Side-chain swaps in a nanobody against a Medicago truncatula defensin-like protein

Target, a defensin-like protein from Medicago truncatula: MANHISNCINLLVILATFASVQLTVEGGQCSEIVNRCQGIRCADICNVLHGKSGLGSFCDEFDACTCLFNQDPSSTNVCIIGAGACGNCDLACCNARCGHQFNGVGACVPNPGTVDRCVCAYKS

Starting nanobody binder, numbered sequentially along the chain: EVKLVESGGGLVQPGGSLRLSCAASGSISSFSAIGWYRQTPGKQRDLVADIIRGRLTNYGDSVKGRFTISRDNTKNTVYLQMNSLKPEDTAVYYCYGQTAFGVDYWGQGTQVTVSS

A model of the two together, with the target as the first chain:
């Protein structure tokens, strides 16, 4: 009786640790906008923020420094990425881009002094 | 609509110190990056210092070790402590914030002049 209970507890601890490792390894791809690119090194900032989870960085057409990374499976953070301008692309167009590219939703966000930007929000 | 308002600029002698303040009309924690740029006539704005994601500080090479950025969430304000000032620090200093959607906000600027 006691040895069976101890073996079950040990097996559950082993399974819990495997499940934790499996969940972190299976984290989904995500993105975030963290700064403008002028005056900084976008890749360096993204490496400091994301470390081994980092998948790269880029500057979009609005000079926004964007980090790509693997998200922890336990994270509920919404992923954000730019998807161009809303000039000739209205809200429905932006929303369609975001649905197609990321299975997400899009919004045309006011951008002072320039054209509204299409921004996607999605879950990894 | 968020407004950023700088204060604390002025005339100071070489080796002196100034503290700049930037007050935000909205919550400062809504910015993914907030900090300071500076500009001399005929040149583009250069990064002085910023705070990224509320934790990572980043400094321009020419100000490392002399300037310190900080924030006070209760006062909705970001500060730039400028020590050991040099004539080449003379510029208009702009408060800057970027939202998580990559939207940039700029203050009107405050003049800092380092001269004997």
């Amino acid at each position: 009786m006691a040895n069976h209970i101890s073996n079950c507890i040990n097996l559950l601890v082993i399974l819990a640790t495997f499940a934790s490792v499996q969940l972190t390894v299976e984290g989904g791809q995500c993105s975030e906008i963290v700064n403008r690119c002028q005056g900084i090194r976008c890749a360096d900032i993204c490496n400091v923020l994301h470390g081994k989870s980092g998948l790269g960085s880029f500057c979009d057409e609005f000079d926004a420094c964007t980090c790509l990374f693997n998200q922890d499976p336990s994270s509920t953070n919404v992923c954000i990425i730019g998807a161009g301008a809303c000039g000739n692309c209205d809200l429905a167009c932006c929303n369609a881009r975001c649905g197609h590219q990321f299975n997400g939703v899009g919004a045309c966000v006011p951008n002072p002094g320039t054209v509204d930007r299409c921004v996607c929000a999605y879950k990894s | 609509e968020v407004k950023l308002v700088e204060s604390g600029g002025g005339l100071v002698q070489p080796g002196g110190s100034l503290r700049l303040s930037c007050a935000a009309s909205g919550s400062i924690s809504s910015f993914s990056a907030i900090g300071w740029y500076r500009q001399t006539p005929g040149k583009q704005r250069d990064l002085v210092a910023d705070i990224i994601r509320g934790r990572l500080t980043n400094y321009g090479d020419s100000v490392k070790g002399r300037f310190t950025i900080s924030r006070d969430n209760t006062k909705n304000t970001v500060y730039l402590q400028m020590n050991s000032l040099k004539p080449e620090d003379t510029a208009v200093y702009y408060c800057y914030g970027q939202t998580a959607f990559g939207v940039d906000y700029w203050g009107q600027g405050t003049q800092v002049t380092v001269s004997s």

All structures and binding outcomes described here are computed predictions, not measurements.

Trial 1. The swap is Y96H, in the binder's CDR3, where the tyrosine rests against target R36 and hydrogen-bonds to its backbone. The variant ranks about level with the parent sequence (the best design so far), which is kept. H96 still lies against R36 but lacks the hydrogen bond. Binder Y37 loses its contacts with target R36 and Q38, while binder D104 forms a salt bridge with R36, so the changes may roughly cancel.

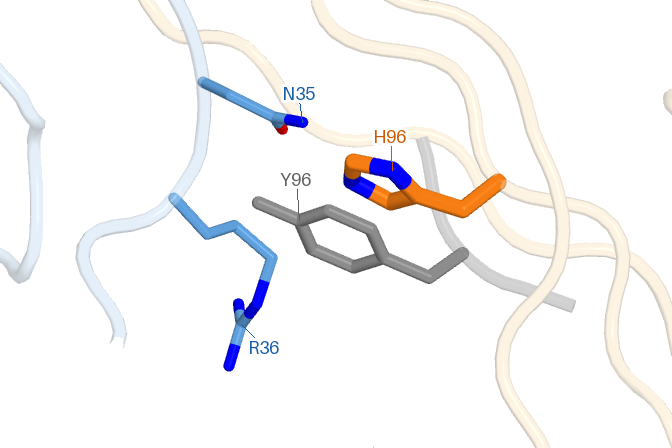
Y96H beside target N35 and R36, with the old side chain in gray, the new one in orange and target residues in blue. Throughout, dashed lines are the polar contacts of just the one model drawn; the text follows the consensus of the predictions, so the two can differ.

Trial 2. I52T alters a CDR2 isoleucine that packs against I45 in a target helix. The variant ranks far worse and is dropped. It has no reliable modelled pose, so its contacts cannot be read. Threonine is shorter and more polar than isoleucine, and it probably covers this hydrophobic surface poorly.

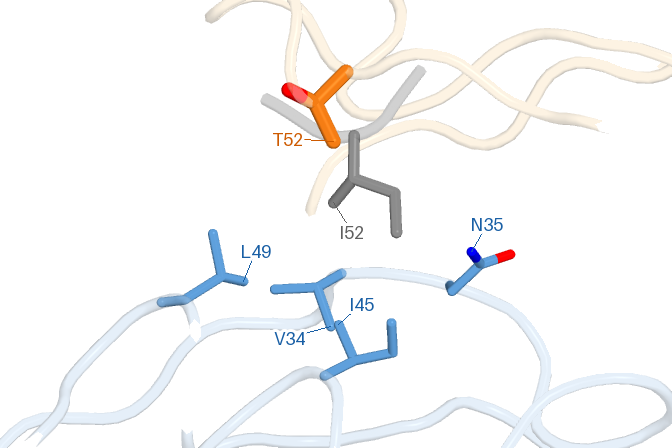
I52T laid onto the parent's pose, with target V34, N35, I45 and L49.

Trial 3. Y96S replaces the tyrosine that lies against target R36 and bonds to its backbone. Predicted binding is essentially unchanged, and the parent sequence stays. S96 hydrogen-bonds to R36, as does binder Y37, and binder D104 pairs with its charge, while hydrogen bonds to target Q38 and R117 disappear. The aromatic ring seems dispensable, perhaps because the arginine can find other partners nearby.

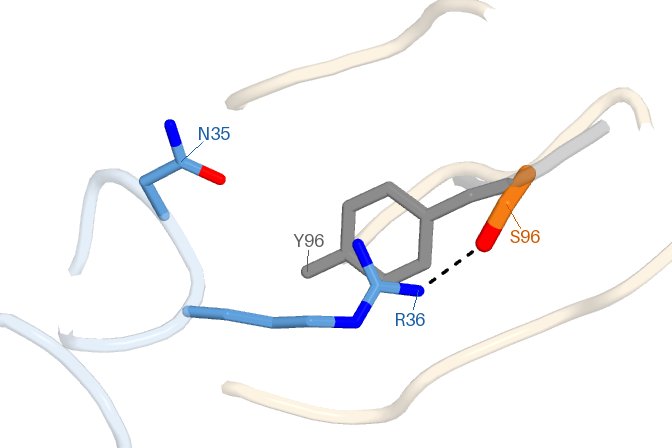
Y96S with target N35 and R36.

Trial 4. G102D adds an acidic side chain to a CDR3 glycine whose backbone hydrogen-bonds to target R117. The result is a large predicted loss, and the glycine is retained. D102 keeps the backbone bond, touches target I33 and forms salt bridges with R36 and R117, but it also sits near the target's negatively charged D60. Repulsion, the cost of burying a charge or the loss of glycine's flexibility may outweigh the new ion pairs.

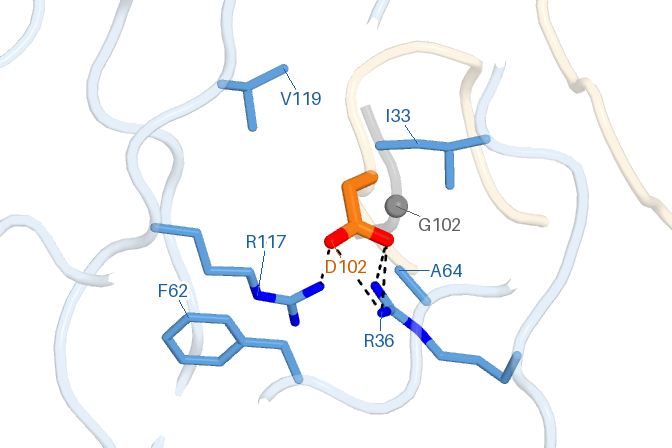
G102D among target I33, R36, F62, A64, R117 and V119.

Trial 5. L56R changes a CDR2 leucine that contacts I45, V48 and L49 on the target helix. This variant ranks far below the parent sequence and is set aside. No dependable pose emerges. Arginine's charged tip is a likely mismatch for three aliphatic side chains that offer it neither a counter-charge nor hydrogen bonds.

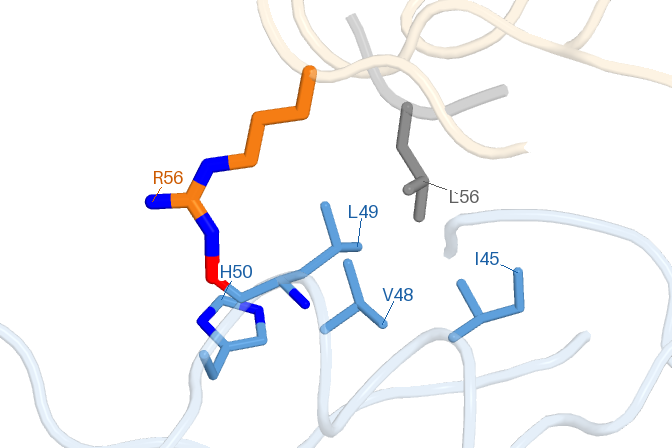
L56R facing target I45, V48, L49 and H50.

Trial 6. Q98T+A100Q makes two swaps in CDR3. Q98 lies against target N35 and hydrogen-bonds to its backbone, while A100 only grazes target I33 and I80. The pair is predicted to bind more tightly and becomes the parent sequence. T98 keeps the packing on N35 without the hydrogen bond, and Q100 remains peripheral. Binder Y96 now bonds to N35, L47 meets target I40, and D104 forms a salt bridge with target R36. The shorter threonine may let its neighbors settle closer, but neither swap is tested alone, so the credit cannot be divided.

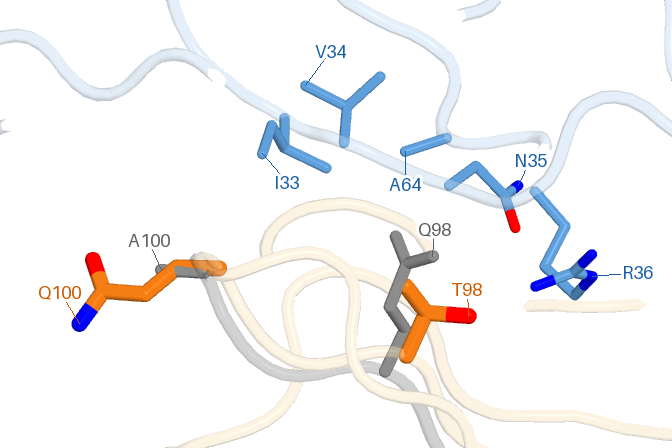
Q98T+A100Q with target I33, V34, N35, R36 and A64.

Trial 7. I52T is applied to the new parent sequence, whose isoleucine still sits against target I45. It ranks far worse and is not kept. Again the model finds no convincing pose, which suggests that the CDR3 changes do not make up for a smaller, more polar residue at the helix.

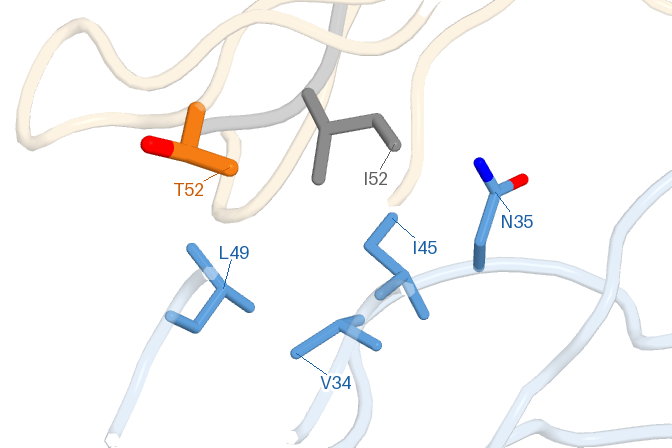
I52T near target V34, N35, I45 and L49.

Trial 8. N58M replaces a CDR2 asparagine that touches target I45. The variant is predicted to bind more weakly, so the asparagine stays. M58 makes no consistent contact with the target. Elsewhere, binder F101 loses its backbone bond to target R117 and L47 leaves target G39, although Q44 and R53 pick up contacts. A hydrophobic side chain near I45 probably helps little unless it actually settles on that surface.

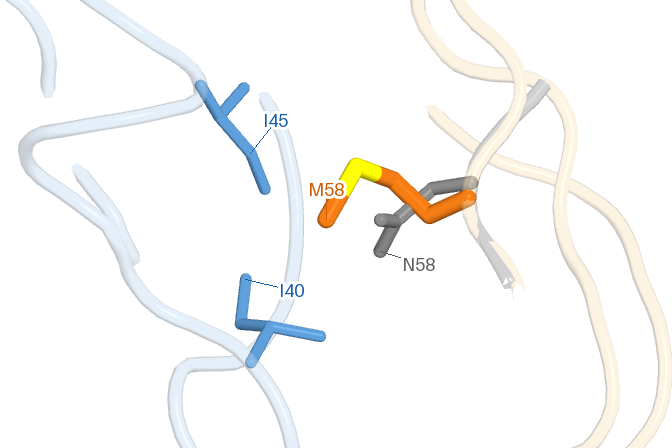
N58M with target I40 and I45.

Trial 9. D104S removes the CDR3 aspartate that forms a salt bridge with target R36. The outcome is a predicted gain, and the swap joins the parent sequence. S104 only brushes R36, and framework residues Y37, R45 and L47 give up contacts with target Q38 and G39. These losses do not explain the improvement. One possibility is that the ion pair does not repay the cost of stripping water from the aspartate.

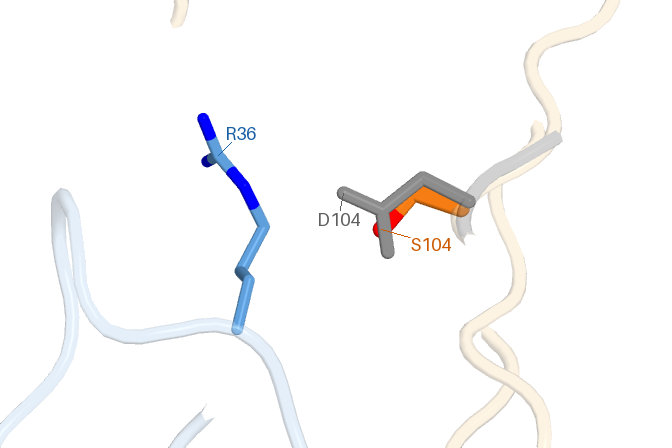
D104S beside target R36.

Trial 10. I52T is tried with S104 in place, and the isoleucine's partner is still target I45. A large predicted loss follows, leaving the parent sequence unchanged. Once more there is no trustworthy pose. The same result in three backgrounds points to a lasting need for nonpolar bulk at position 52.

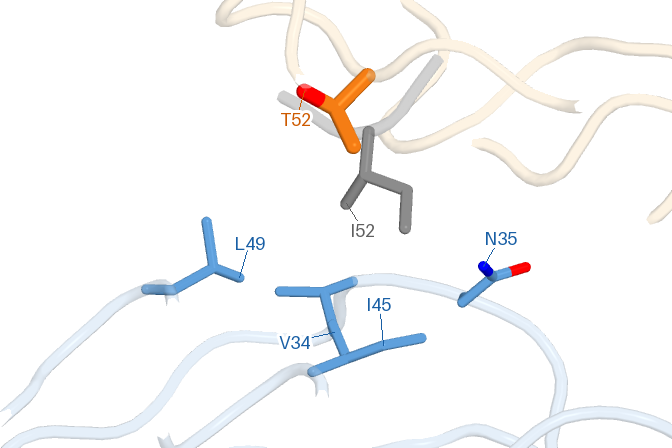
I52T superposed on the parent's pose, near target V34, N35, I45 and L49.

Trial 11. T99I+F101W changes two CDR3 residues. T99 skims target I33, while F101 nestles against I80, V109 and V119 on the target's strands and bonds through its backbone to R117. The variant ranks far worse and is discarded. I99 finds no stable partner, and W101 touches the same three hydrophobic residues but loses the backbone bond. The larger ring may push the loop out of register, although the swap at 99 could also be responsible.

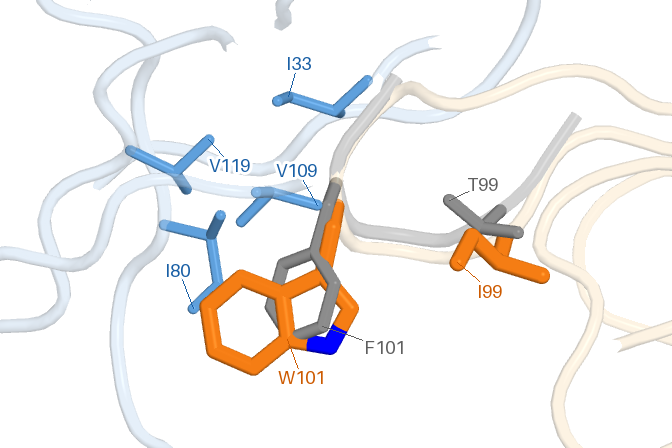
T99I+F101W with target I33, I80, V109 and V119.

Trial 12. F101R+V103N replaces that same phenylalanine, on target I80, V109 and V119, along with a CDR3 valine in light contact with target V109 through P112 and R117. Predicted binding is far weaker, and neither swap is kept. The variant cannot be placed on the target with confidence. A positive charge on a hydrophobic patch next to R117 is a plausible cause, but the asparagine's share is unknown.

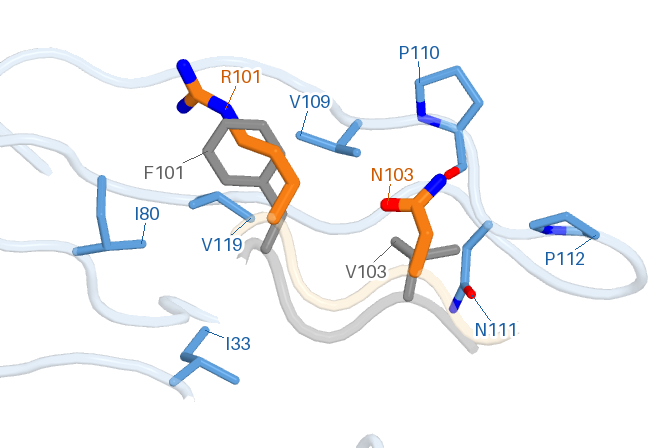
F101R+V103N laid onto the parent's pose, with target I33, I80, V109, P110, N111, P112 and V119.

Trial 13. G102P puts proline at the CDR3 position whose backbone bonds to target R117. It ranks far worse, so the parent sequence stands. No reliable pose is found. Proline restricts the backbone and has no amide hydrogen to donate. Since aspartate also fares badly here, the loop may need glycine's small size or conformational freedom.

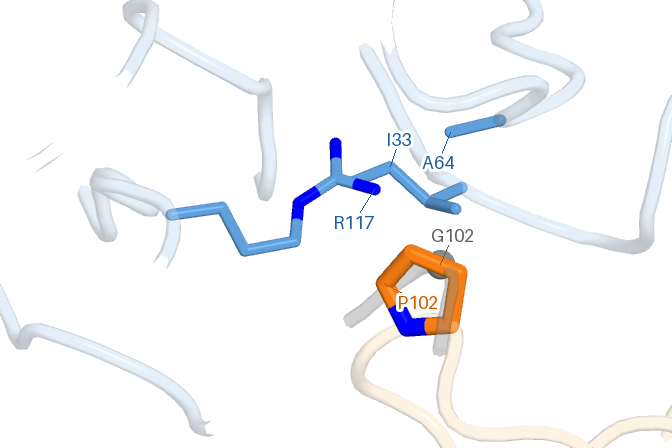
G102P with target I33, A64 and R117.

Trial 14. L56F+N58K alters two CDR2 residues. In the current parent sequence, L56 rests on target V48 and N58 makes only glancing contact with target I45. The pair is a predicted loss and is not carried forward. F56 reaches both V48 and L49, and binder I52 also meets L49, but K58 has no lasting target contact. The added packing does not account for the result. As in trial 8, losing the asparagine may matter, though the two swaps cannot be separated.

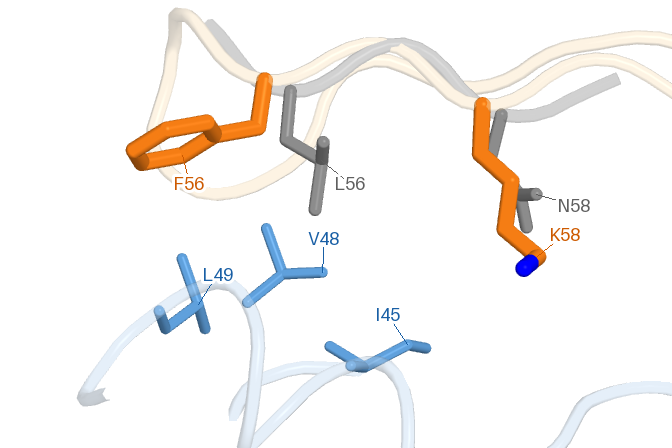
L56F+N58K along target I45, V48 and L49.

Trial 15. T98P+Y105F changes two CDR3 residues, the threonine lying against target N35 and the tyrosine against target P112. The variant is predicted to bind far more weakly and is dropped. P98 still touches N35, whereas F105 no longer holds a contact with the target. Proline may distort the base of the loop, or the missing hydroxyl may let the ring at 105 shift, and both could contribute.

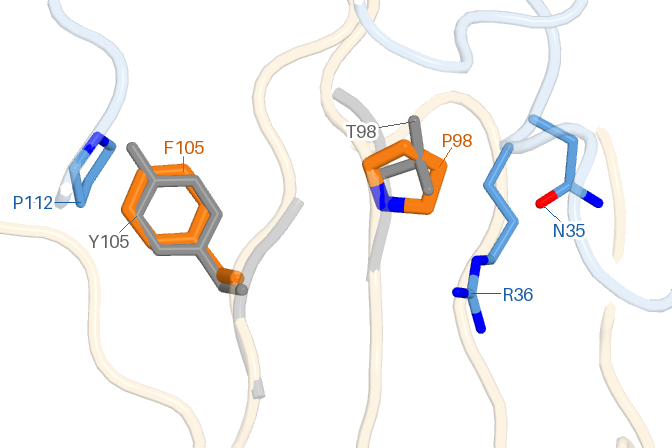
T98P+Y105F with target N35, R36 and P112.

Trial 16. Y96H returns in a parent sequence carrying T98, Q100 and S104, where the tyrosine hydrogen-bonds to target N35 and packs against R36. The variant ranks better and is adopted. H96 keeps the contact with R36, and binder T98 gains a hydrogen bond to the R36 backbone. The smaller ring may give the threonine room to make this bond. That would fit the neutral result in trial 1, when position 98 was still glutamine.

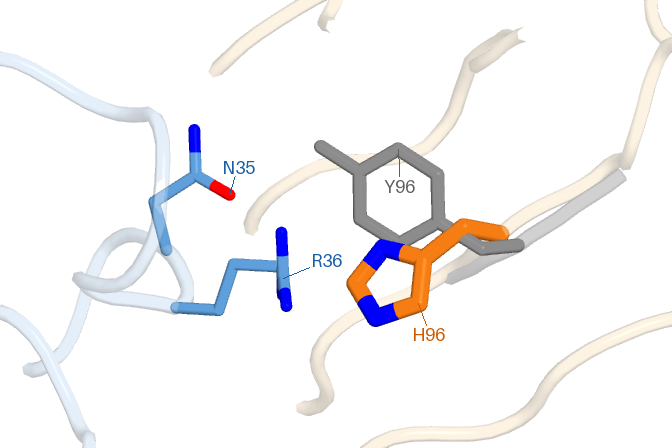
Y96H with target N35 and R36.

The best design overall carries Y96H+Q98T+A100Q+D104S, all in CDR3. It ranks far better than the starting nanobody, and its interface is predicted with confidence.

Final sequence: EVKLVESGGGLVQPGGSLRLSCAASGSISSFSAIGWYRQTPGKQRDLVADIIRGRLTNYGDSVKGRFTISRDNTKNTVYLQMNSLKPEDTAVYYCHGTTQFGVSYWGQGTQVTVSS

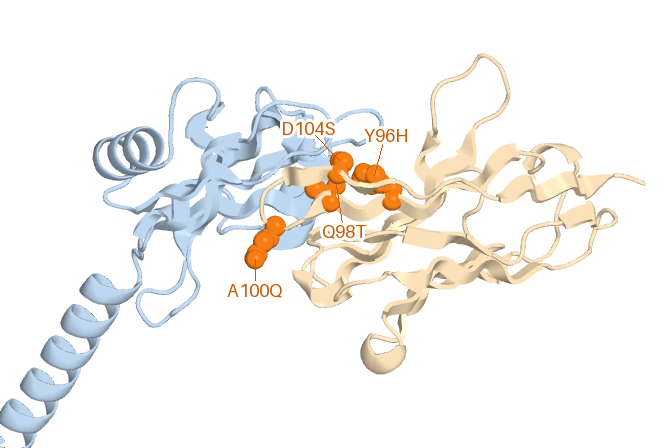
The final complex, with the target in pale blue, the binder in pale orange and the side chains that differ from the start as orange spheres.

The predictions favor a binder that covers two hydrophobic patches and fits the polar strand residues between them. On the target's I45, V48 and L49 helix, they favor aliphatic side chains at binder I52 and L56, with N58 retained alongside and R53 paired with target E32. On the patch of target I80, V109 and V119, they favor binder F101, followed by glycine at 102, with the F101 backbone bonded to target R117. Binder V103 and Y105 cover the adjoining target P112, although these two and F101 are only ever changed in paired swaps.

Around target N35 and R36, the preferred combination is histidine at binder 96, threonine at 98 and a neutral serine at 104. The untested binder residues A33 and D50 also meet N35, and Y37 and W106 lie against R36. The predictions disfavor threonine at 52, arginine at 56 and aspartate or proline at 102, and more tentatively a larger or charged residue at 101 and proline at 98. They also argue against placing acids at 102 or 104 simply to meet the target's arginines, since both positions rank better without those salt bridges.